The target is an anti-anti-sigma factor from Cryptosporangium.

Target sequence: MKDEVRVDGERPEFVPHGDGPPPAAATVSVQNQGDADREAFALVTFVGEIDLGTAPALGDTVLRGTTEATAVVLDLSAVTFLDSAGVRLLDNLVHAYEGRGCVVRLVAPEHGVARFTLTLCAFRSDLVETTVSAARDSLN

Starting binder sequence: MTEEEKKEVRRRIELTKMDIATSELFPPLKIIKISKEAEDPEDEKERVEDAVQKYKISVKEHKETLKELEALLQ

Folding the sequences together gives this model.
């Protein structure tokens, strides 16, 4: 859990120093995963609200954190709000990864907030798995 | 325009149409979440007003963007 960045809603100028980090509307972290029996991948974990206020900053962070990855799992299990701007972010990420030959999958539990929005916006269901384990197993 | 540029424009058109088509759904959902999480009435009021204004501006911008993108393919 090293490459974590936090984005506070509409006010990214929060000053997290001395007093600890302020409550964040969204965070994202990137962690490399892999073992002897499975292909390595970058696990990108989103927490909180991914919406018109937070999505722009998250996109840059994710792309910088995954420049060398050949497989990426976007884990949305801890997302508490996802709107069409968040779906736009996810589509832009998928487009960027597929454009460079990187395999990408999303994790959105059934009945979760993210799954609801992805379905509403007709996001590519072929990329969406219920668990990280399932997404990992789908990587070839 | 190259074929790759045209494909990117078409992708942006589809995303913009999605934003417009869903534009009435997310403000109420955001307001409900704010009301559940707000620390006090002034915090709630500020966050609701900010969210409403931002979604309203966003919809207007998406409609203008859609017209511009469609014109590029004419």

All structures and binding outcomes described here were computed, and none was measured in an experiment.

## Step 1

The first changes were K30Q/K33L, in the binder's first helix. K30 had formed salt bridges with the target's E49 and D51, and K33 with E49. Both lay against target F81, and K33 also touched T80. The result was a large predicted loss, so the starting binder stayed as the working design. The variant could not be placed reliably, plausibly because neutral side chains gave up the charge pairing with these acidic loop residues.

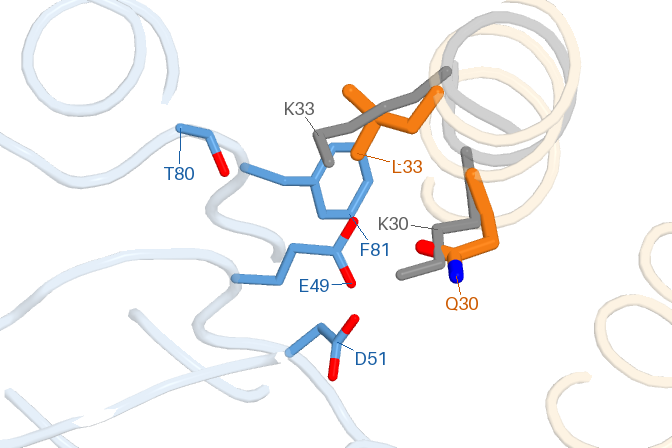
K30Q/K33L laid onto the earlier pose near target E49, D51, T80 and F81, with old side chains gray, new ones orange and target residues blue. Only one of the repeated predictions is pictured each time, with dashes for its possible hydrogen bonds; the description keeps to bonds found in a majority of the models.

## Step 2

E8H/L25M altered two widely spaced positions on the first helix, where E8 hydrogen-bonded to the target's H95 and L25 rested against its L120. The pair came out far behind in the prediction and was dropped. With no trustworthy binding mode to inspect, it was unclear whether losing the carboxylate or swapping in a more flexible hydrophobic chain mattered more.

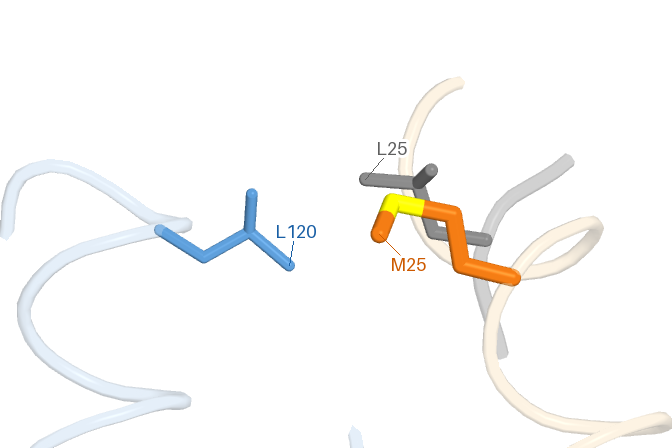
L25M beside target L120.

## Step 3

Next came R11H/D19R. The binder's R11 had a salt bridge to target D91, a hydrogen bond to N92 and contact with H95. Its D19 hydrogen-bonded to target S84 and paired with R88. Predicted affinity was much lower, and no dependable complex emerged. Histidine probably lacked the reach and charge to pair with D91, while arginine at 19 would have faced another positive charge in R88.

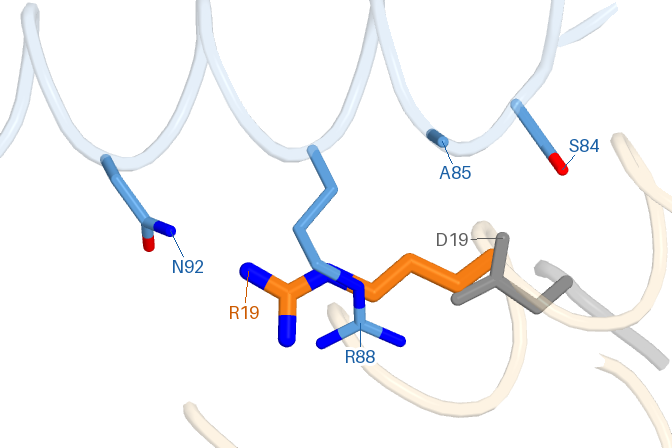
D19R overlaid on the earlier pose, with target S84, A85, R88 and N92.

## Step 4

T22Q/K33M replaced a threonine that only grazed the target's S84 and C121, along with the lysine that paired with E49 and lay across T80 and F81. This was predicted to diminish binding sharply and was not kept. The binder's position became uncertain. Methionine offered a lysine-like chain without the charge, so the missing salt bridge was a suspect, as was the larger residue at 22.

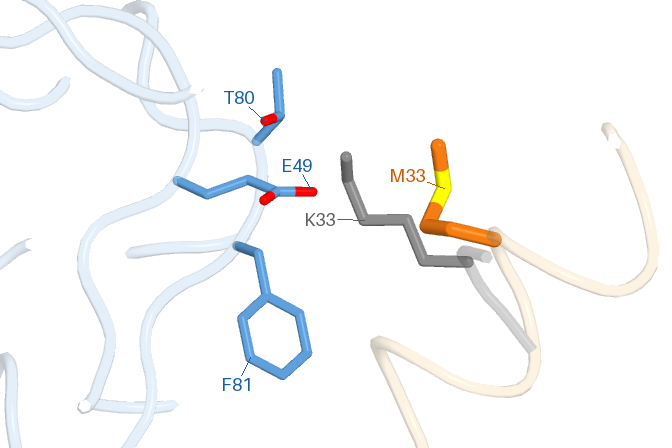
K33M superimposed on the earlier pose beside target E49, T80 and F81.

## Step 5

In M18I/D19Q, the outgoing methionine had nestled against target S84, V87 and C121, and the aspartate had engaged S84 and R88. The variant fell well behind the working design in the prediction.

I18 reached only C121. Q19 touched S84 and R88 and hydrogen-bonded to the S84 backbone, but could not make the salt bridge. Elsewhere, binder R11 lost its bond to N92, and binder R12 sat near the like-charged R88. A shorter hydrophobic side chain and a lost charge pair could both have contributed.

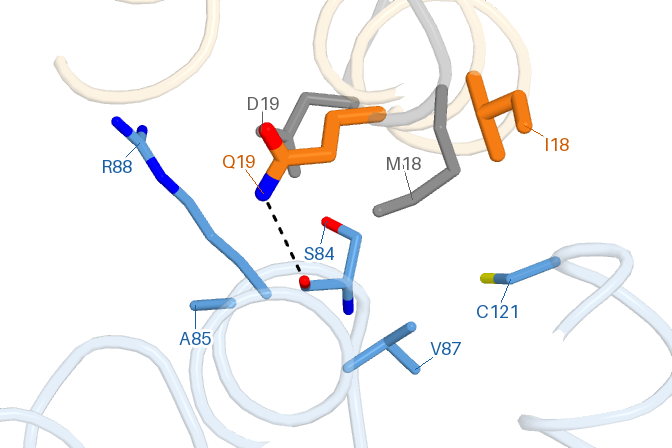
M18I/D19Q among target S84, A85, V87, R88 and C121.

## Step 6

L15D/E37N changed a leucine lying against the target's R88 and D91, and a glutamate close to the target's similarly charged E49. A heavy predicted loss followed, with no credible placement of the binder. Removing the repulsion at 37 might have been expected to help, so the likelier problem was D15, which traded a nonpolar surface for a negative charge next to D91.

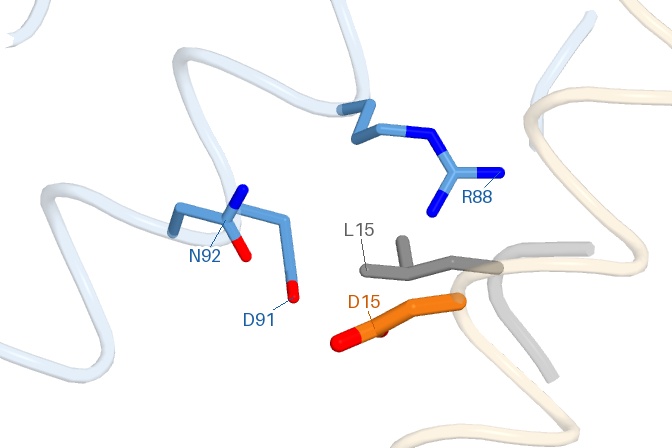
L15D laid onto the earlier pose, with target R88, D91 and N92.

## Step 7

L15M/L29M put methionine in place of two binder leucines, L15 against target R88 and D91, and L29 against F81. Predicted affinity was lower, and the leucines stayed.

M15 kept the old contacts and added a backbone hydrogen bond with R88, while M29 touched F116 as well as F81. These contacts did not explain the loss, although methionine's greater flexibility may have carried a cost.

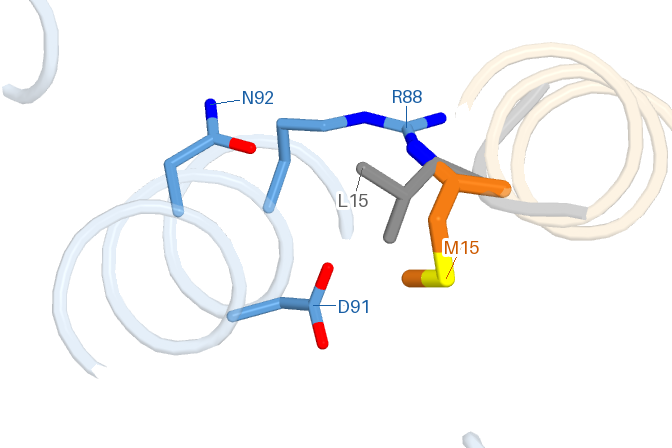
L15M next to target R88, D91 and N92.

## Step 8

K7A/I57T changed one residue in each binder helix, neither in consistent contact with the target. The pair came out ahead in the prediction and became the working design.

A7 and T57 made no lasting target contacts either, so the interface offered no explanation. An indirect effect on the binder's helices was possible, but could not be assigned to either change.

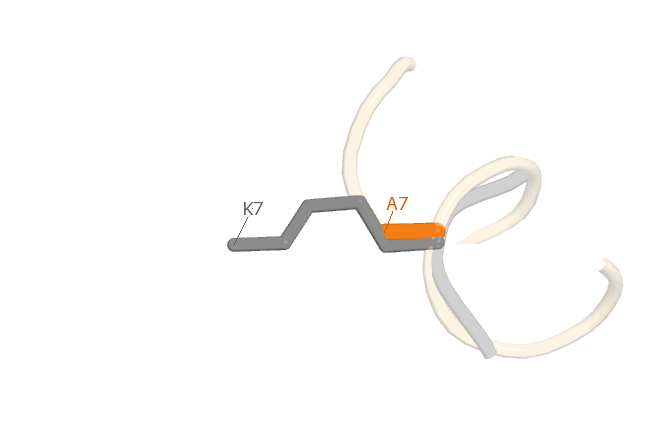
K7A, with no target residue near enough to draw.

## Step 9

E8I/R11K acted on the binder residues around target H95. E8 had hydrogen-bonded to it, while R11 leaned on it and bonded with D91 and N92. The changes were predicted to diminish binding greatly and were discarded, the modelled complex being too uncertain to read. Isoleucine could not supply the hydrogen bond, and lysine, though still positive, may have been a poor substitute for arginine's broad hydrogen-bonding tip.

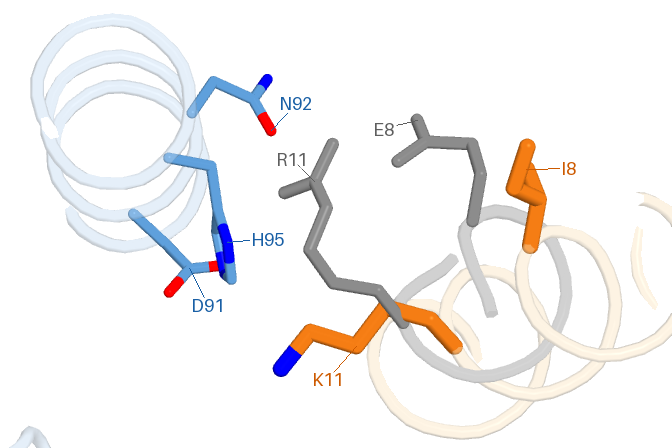
E8I/R11K with target D91, N92 and H95.

## Step 10

D19E/F26W enlarged two binder side chains. D19 had bonded with target S84 and R88, and F26 had sat among D83, S84, T117 and L120. The prediction put this variant far behind, and neither change was adopted.

The binder shifted on the target. E19 kept the R88 salt bridge, but W26 touched only D83. Binder M18 left S84 and picked up F123, and the hydrogen bonds from E8 to H95 and R11 to N92 disappeared. Tryptophan may have been too bulky for the space phenylalanine filled.

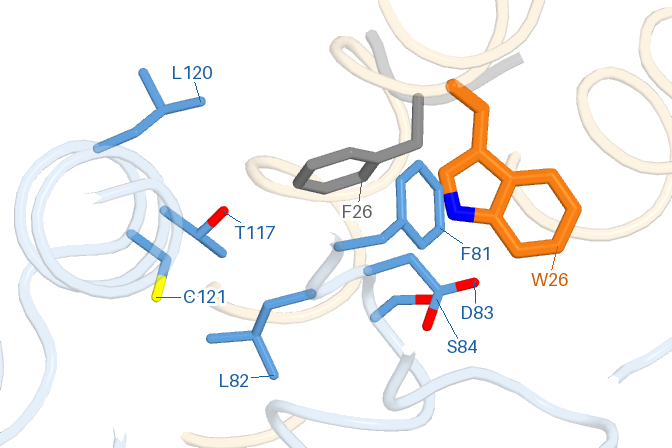
F26W with target F81, L82, D83, S84, T117, L120 and C121.

## Step 11

With L25T/L29K, the binder leucines resting on target L120 and F81 became polar residues. Predicted affinity dropped steeply, and the variant was set aside. It had no convincing docked position, probably because a small polar residue and a charged one covered those hydrophobic side chains poorly.

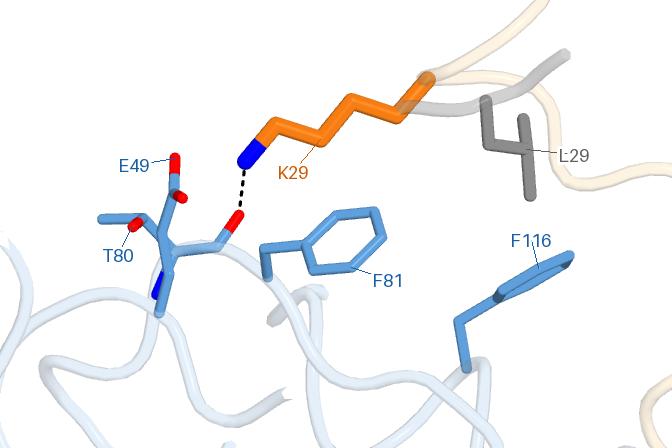
L29K near target E49, T80, F81 and F116.

## Step 12

D19E/E46A lengthened the binder's acidic partner for target S84 and R88, and removed a second-helix glutamate with no regular target contact. This brought a predicted gain, and both changes joined the working design.

E19 kept the S84 hydrogen bond and R88 salt bridge, lay against both residues, and bonded to the A85 backbone. A46 stayed clear of the target. Binder T16 gained a hydrogen bond to R88, and K54 met target L52 as S58 lost touch with it. The longer acid plausibly fitted better, though E46A may have contributed. The result also pointed to F26W as the problem in step 10.

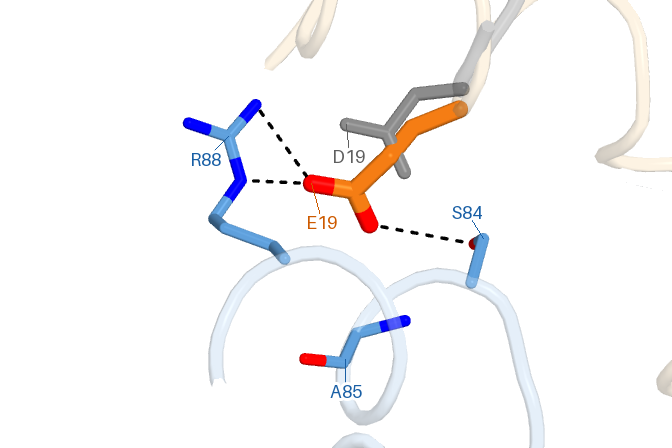
D19E beside target S84, A85 and R88.

## Step 13

E19K/K33R reversed the charge of the binder residue paired with target R88 and swapped the lysine at E49, T80 and F81 for arginine. The predicted loss was large, and no reliable arrangement of the two proteins was found. As in step 3, a positive residue facing R88 was the likely cause, which left the effect of arginine at 33 unresolved.

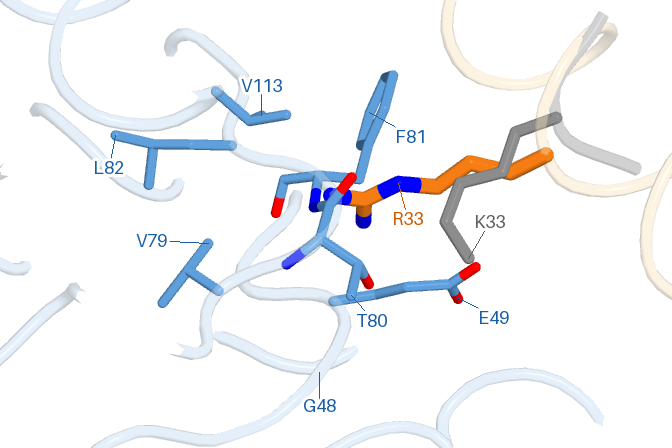
K33R overlaid on the earlier pose, with target G48, E49, V79, T80, F81, L82 and V113.

## Step 14

R12Q/S58A replaced a binder arginine that just brushed target R88 and a second-helix serine that by then had no stable target contact. The combination was predicted to boost binding and was carried forward.

Q12 hydrogen-bonded to R88, and A58 settled against target L52. Removing a positive charge near R88 and offering L52 a nonpolar neighbor could each have helped. The gain came despite E19 losing its hydrogen bonds to S84 and A85, and binder D43 losing a salt bridge to the target's own R11.

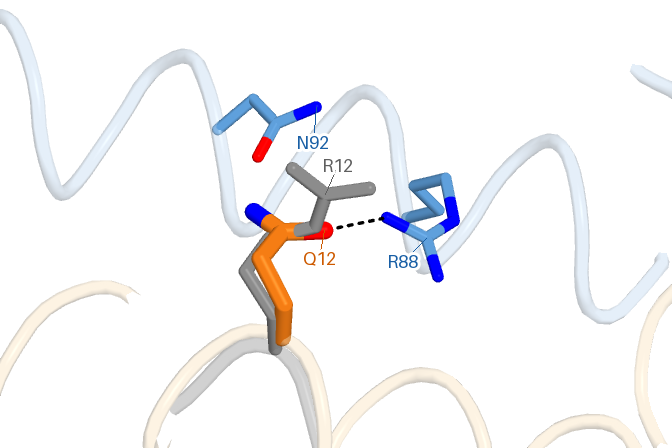
R12Q with target R88 and N92.

## Step 15

R11L/T22H changed the binder arginine engaging target D91, N92 and H95, and the threonine at the fringe of S84 and C121. Against the working design, predicted affinity was far lower.

H22 touched C121, but L11 made no persistent contact. Binder Q12 also lost its bond to R88, and L15 came away from R88 and D91. This suggested that the arginine had helped hold that whole stretch of helix against the target.

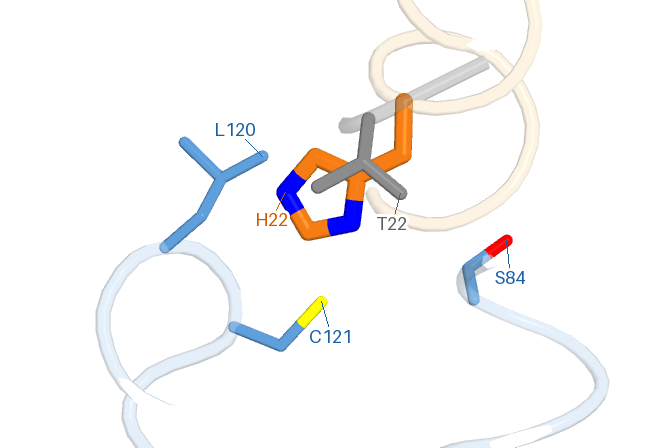
T22H near target S84, L120 and C121.

## Step 16

L15D/L29N substituted the binder leucines that covered target R88 and D91 at one site and F81 at the other. The variant came out a long way behind in the prediction, without a well-defined binding mode. Both changes likely sacrificed nonpolar contact, and D15 again would have put an acid beside D91.

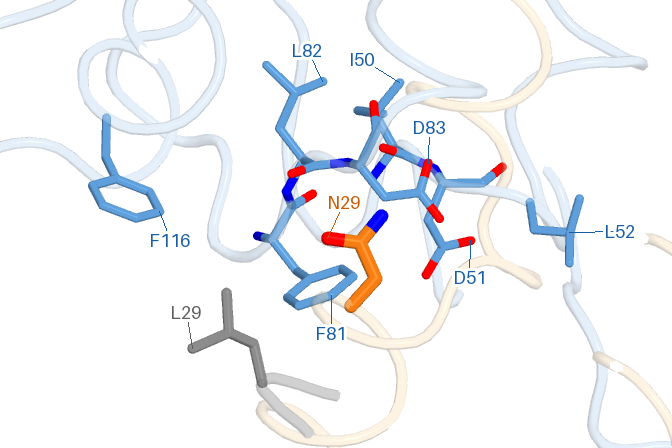
L29N laid onto the earlier pose, with target I50, D51, L52, F81, L82, D83 and F116.

## Step 17

E19H/F26N took out the binder's salt-bridge partner for target R88 and the ring seated among D83, S84, T117 and L120. The outcome was a severe predicted loss, and the binder could not be positioned with any certainty. Histidine offered R88 no negative charge, and asparagine was probably too small and polar to replace the ring.

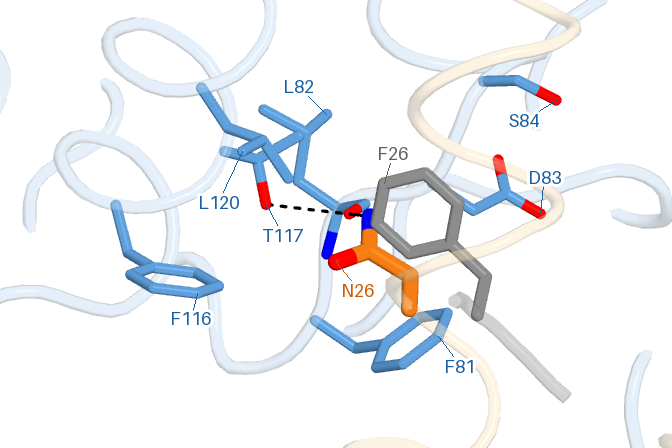
F26N among target F81, L82, D83, S84, F116, T117 and L120.

## Step 18

F26W/A58V added bulk to the same binder ring at target D83, S84, T117 and L120, and to the alanine touching L52. It was predicted to diminish binding substantially and was not retained.

The binder moved, and neither new residue held a target contact. Binder L29 left F81, T16 lost R88 and M18 lost S84. New contacts from M18 to F123, A21 to C121 and R11 to H95 evidently did not compensate. Both tryptophan variants had now shifted, supporting the idea that the larger ring did not fit.

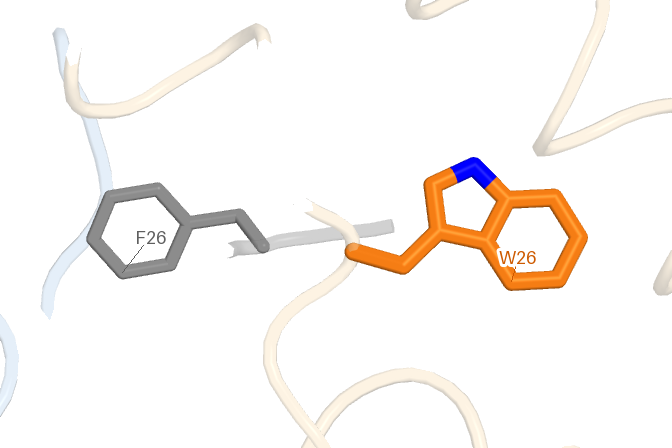
F26W with the old binder laid onto the new pose, where no target residue is close enough to draw.

## Step 19

L29D/K33L changed two binder residues lying on target F81, of which K33 also touched T80 and paired with E49. Predicted affinity fell a long way, leaving the working design as it was. The variant's placement was unreliable. Aspartate was presumably a poor cover for an aromatic ring, and leucine could not replace the salt bridge.

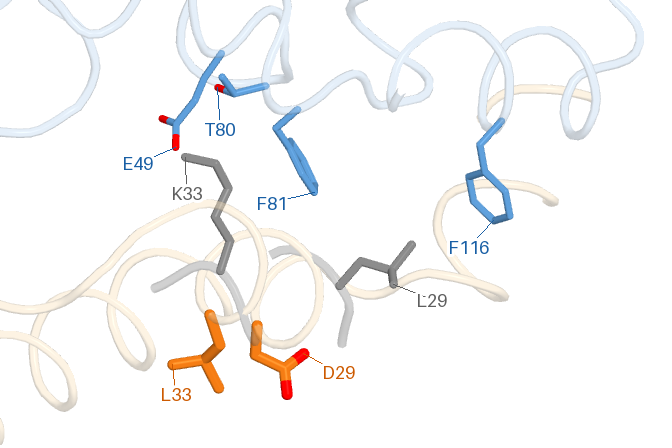
L29D/K33L superimposed on the earlier pose beside target E49, T80, F81 and F116.

## The resulting design

The best design was the one from step 14, carrying K7A/R12Q/D19E/E46A/I57T/S58A. It came out far ahead of the starting binder in the prediction, with a confidently modelled interface.

Final binder sequence: MTEEEKAEVRRQIELTKMEIATSELFPPLKIIKISKEAEDPEDEKARVEDAVQKYKTAVKEHKETLKELEALLQ

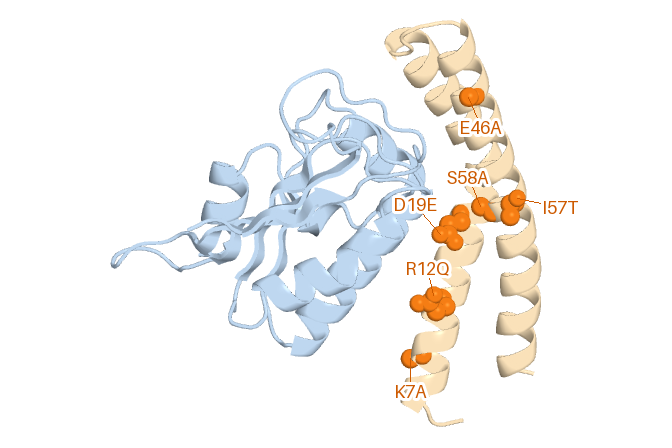
The whole final complex, with the target pale blue, the binder pale orange and side chains that differ from the start as orange spheres.

Because changes always came in pairs, preferences at single positions remain inferences. The predictions favor a first helix with a hydrophobic center: L15 against target R88 and D91, M18 against V87 and C121, L25 against L120, F26 among D83, S84, T117 and L120, and L29 against F81. Variants with polar replacements here fared badly, as did those with tryptophan at 26 or isoleucine at 18, and even leucine-to-methionine swaps fell behind.

Around that center, the predictions favor matched charges: arginine at binder position 11 for target D91, N92 and H95, glutamate at 8 near H95, and lysines at 30 and 33 for the acidic E49 and D51 region. Target R88 is best served by an acid at 19, with glutamate in the best design, and by neutral hydrogen-bonding partners such as Q12 and T16. On the second helix, Y55 meets target L52 and D83, and a small alanine at 58 suits L52. The main things to avoid are a positive charge facing R88, an acid at 15 beside D91, and extra bulk at 22 or 26.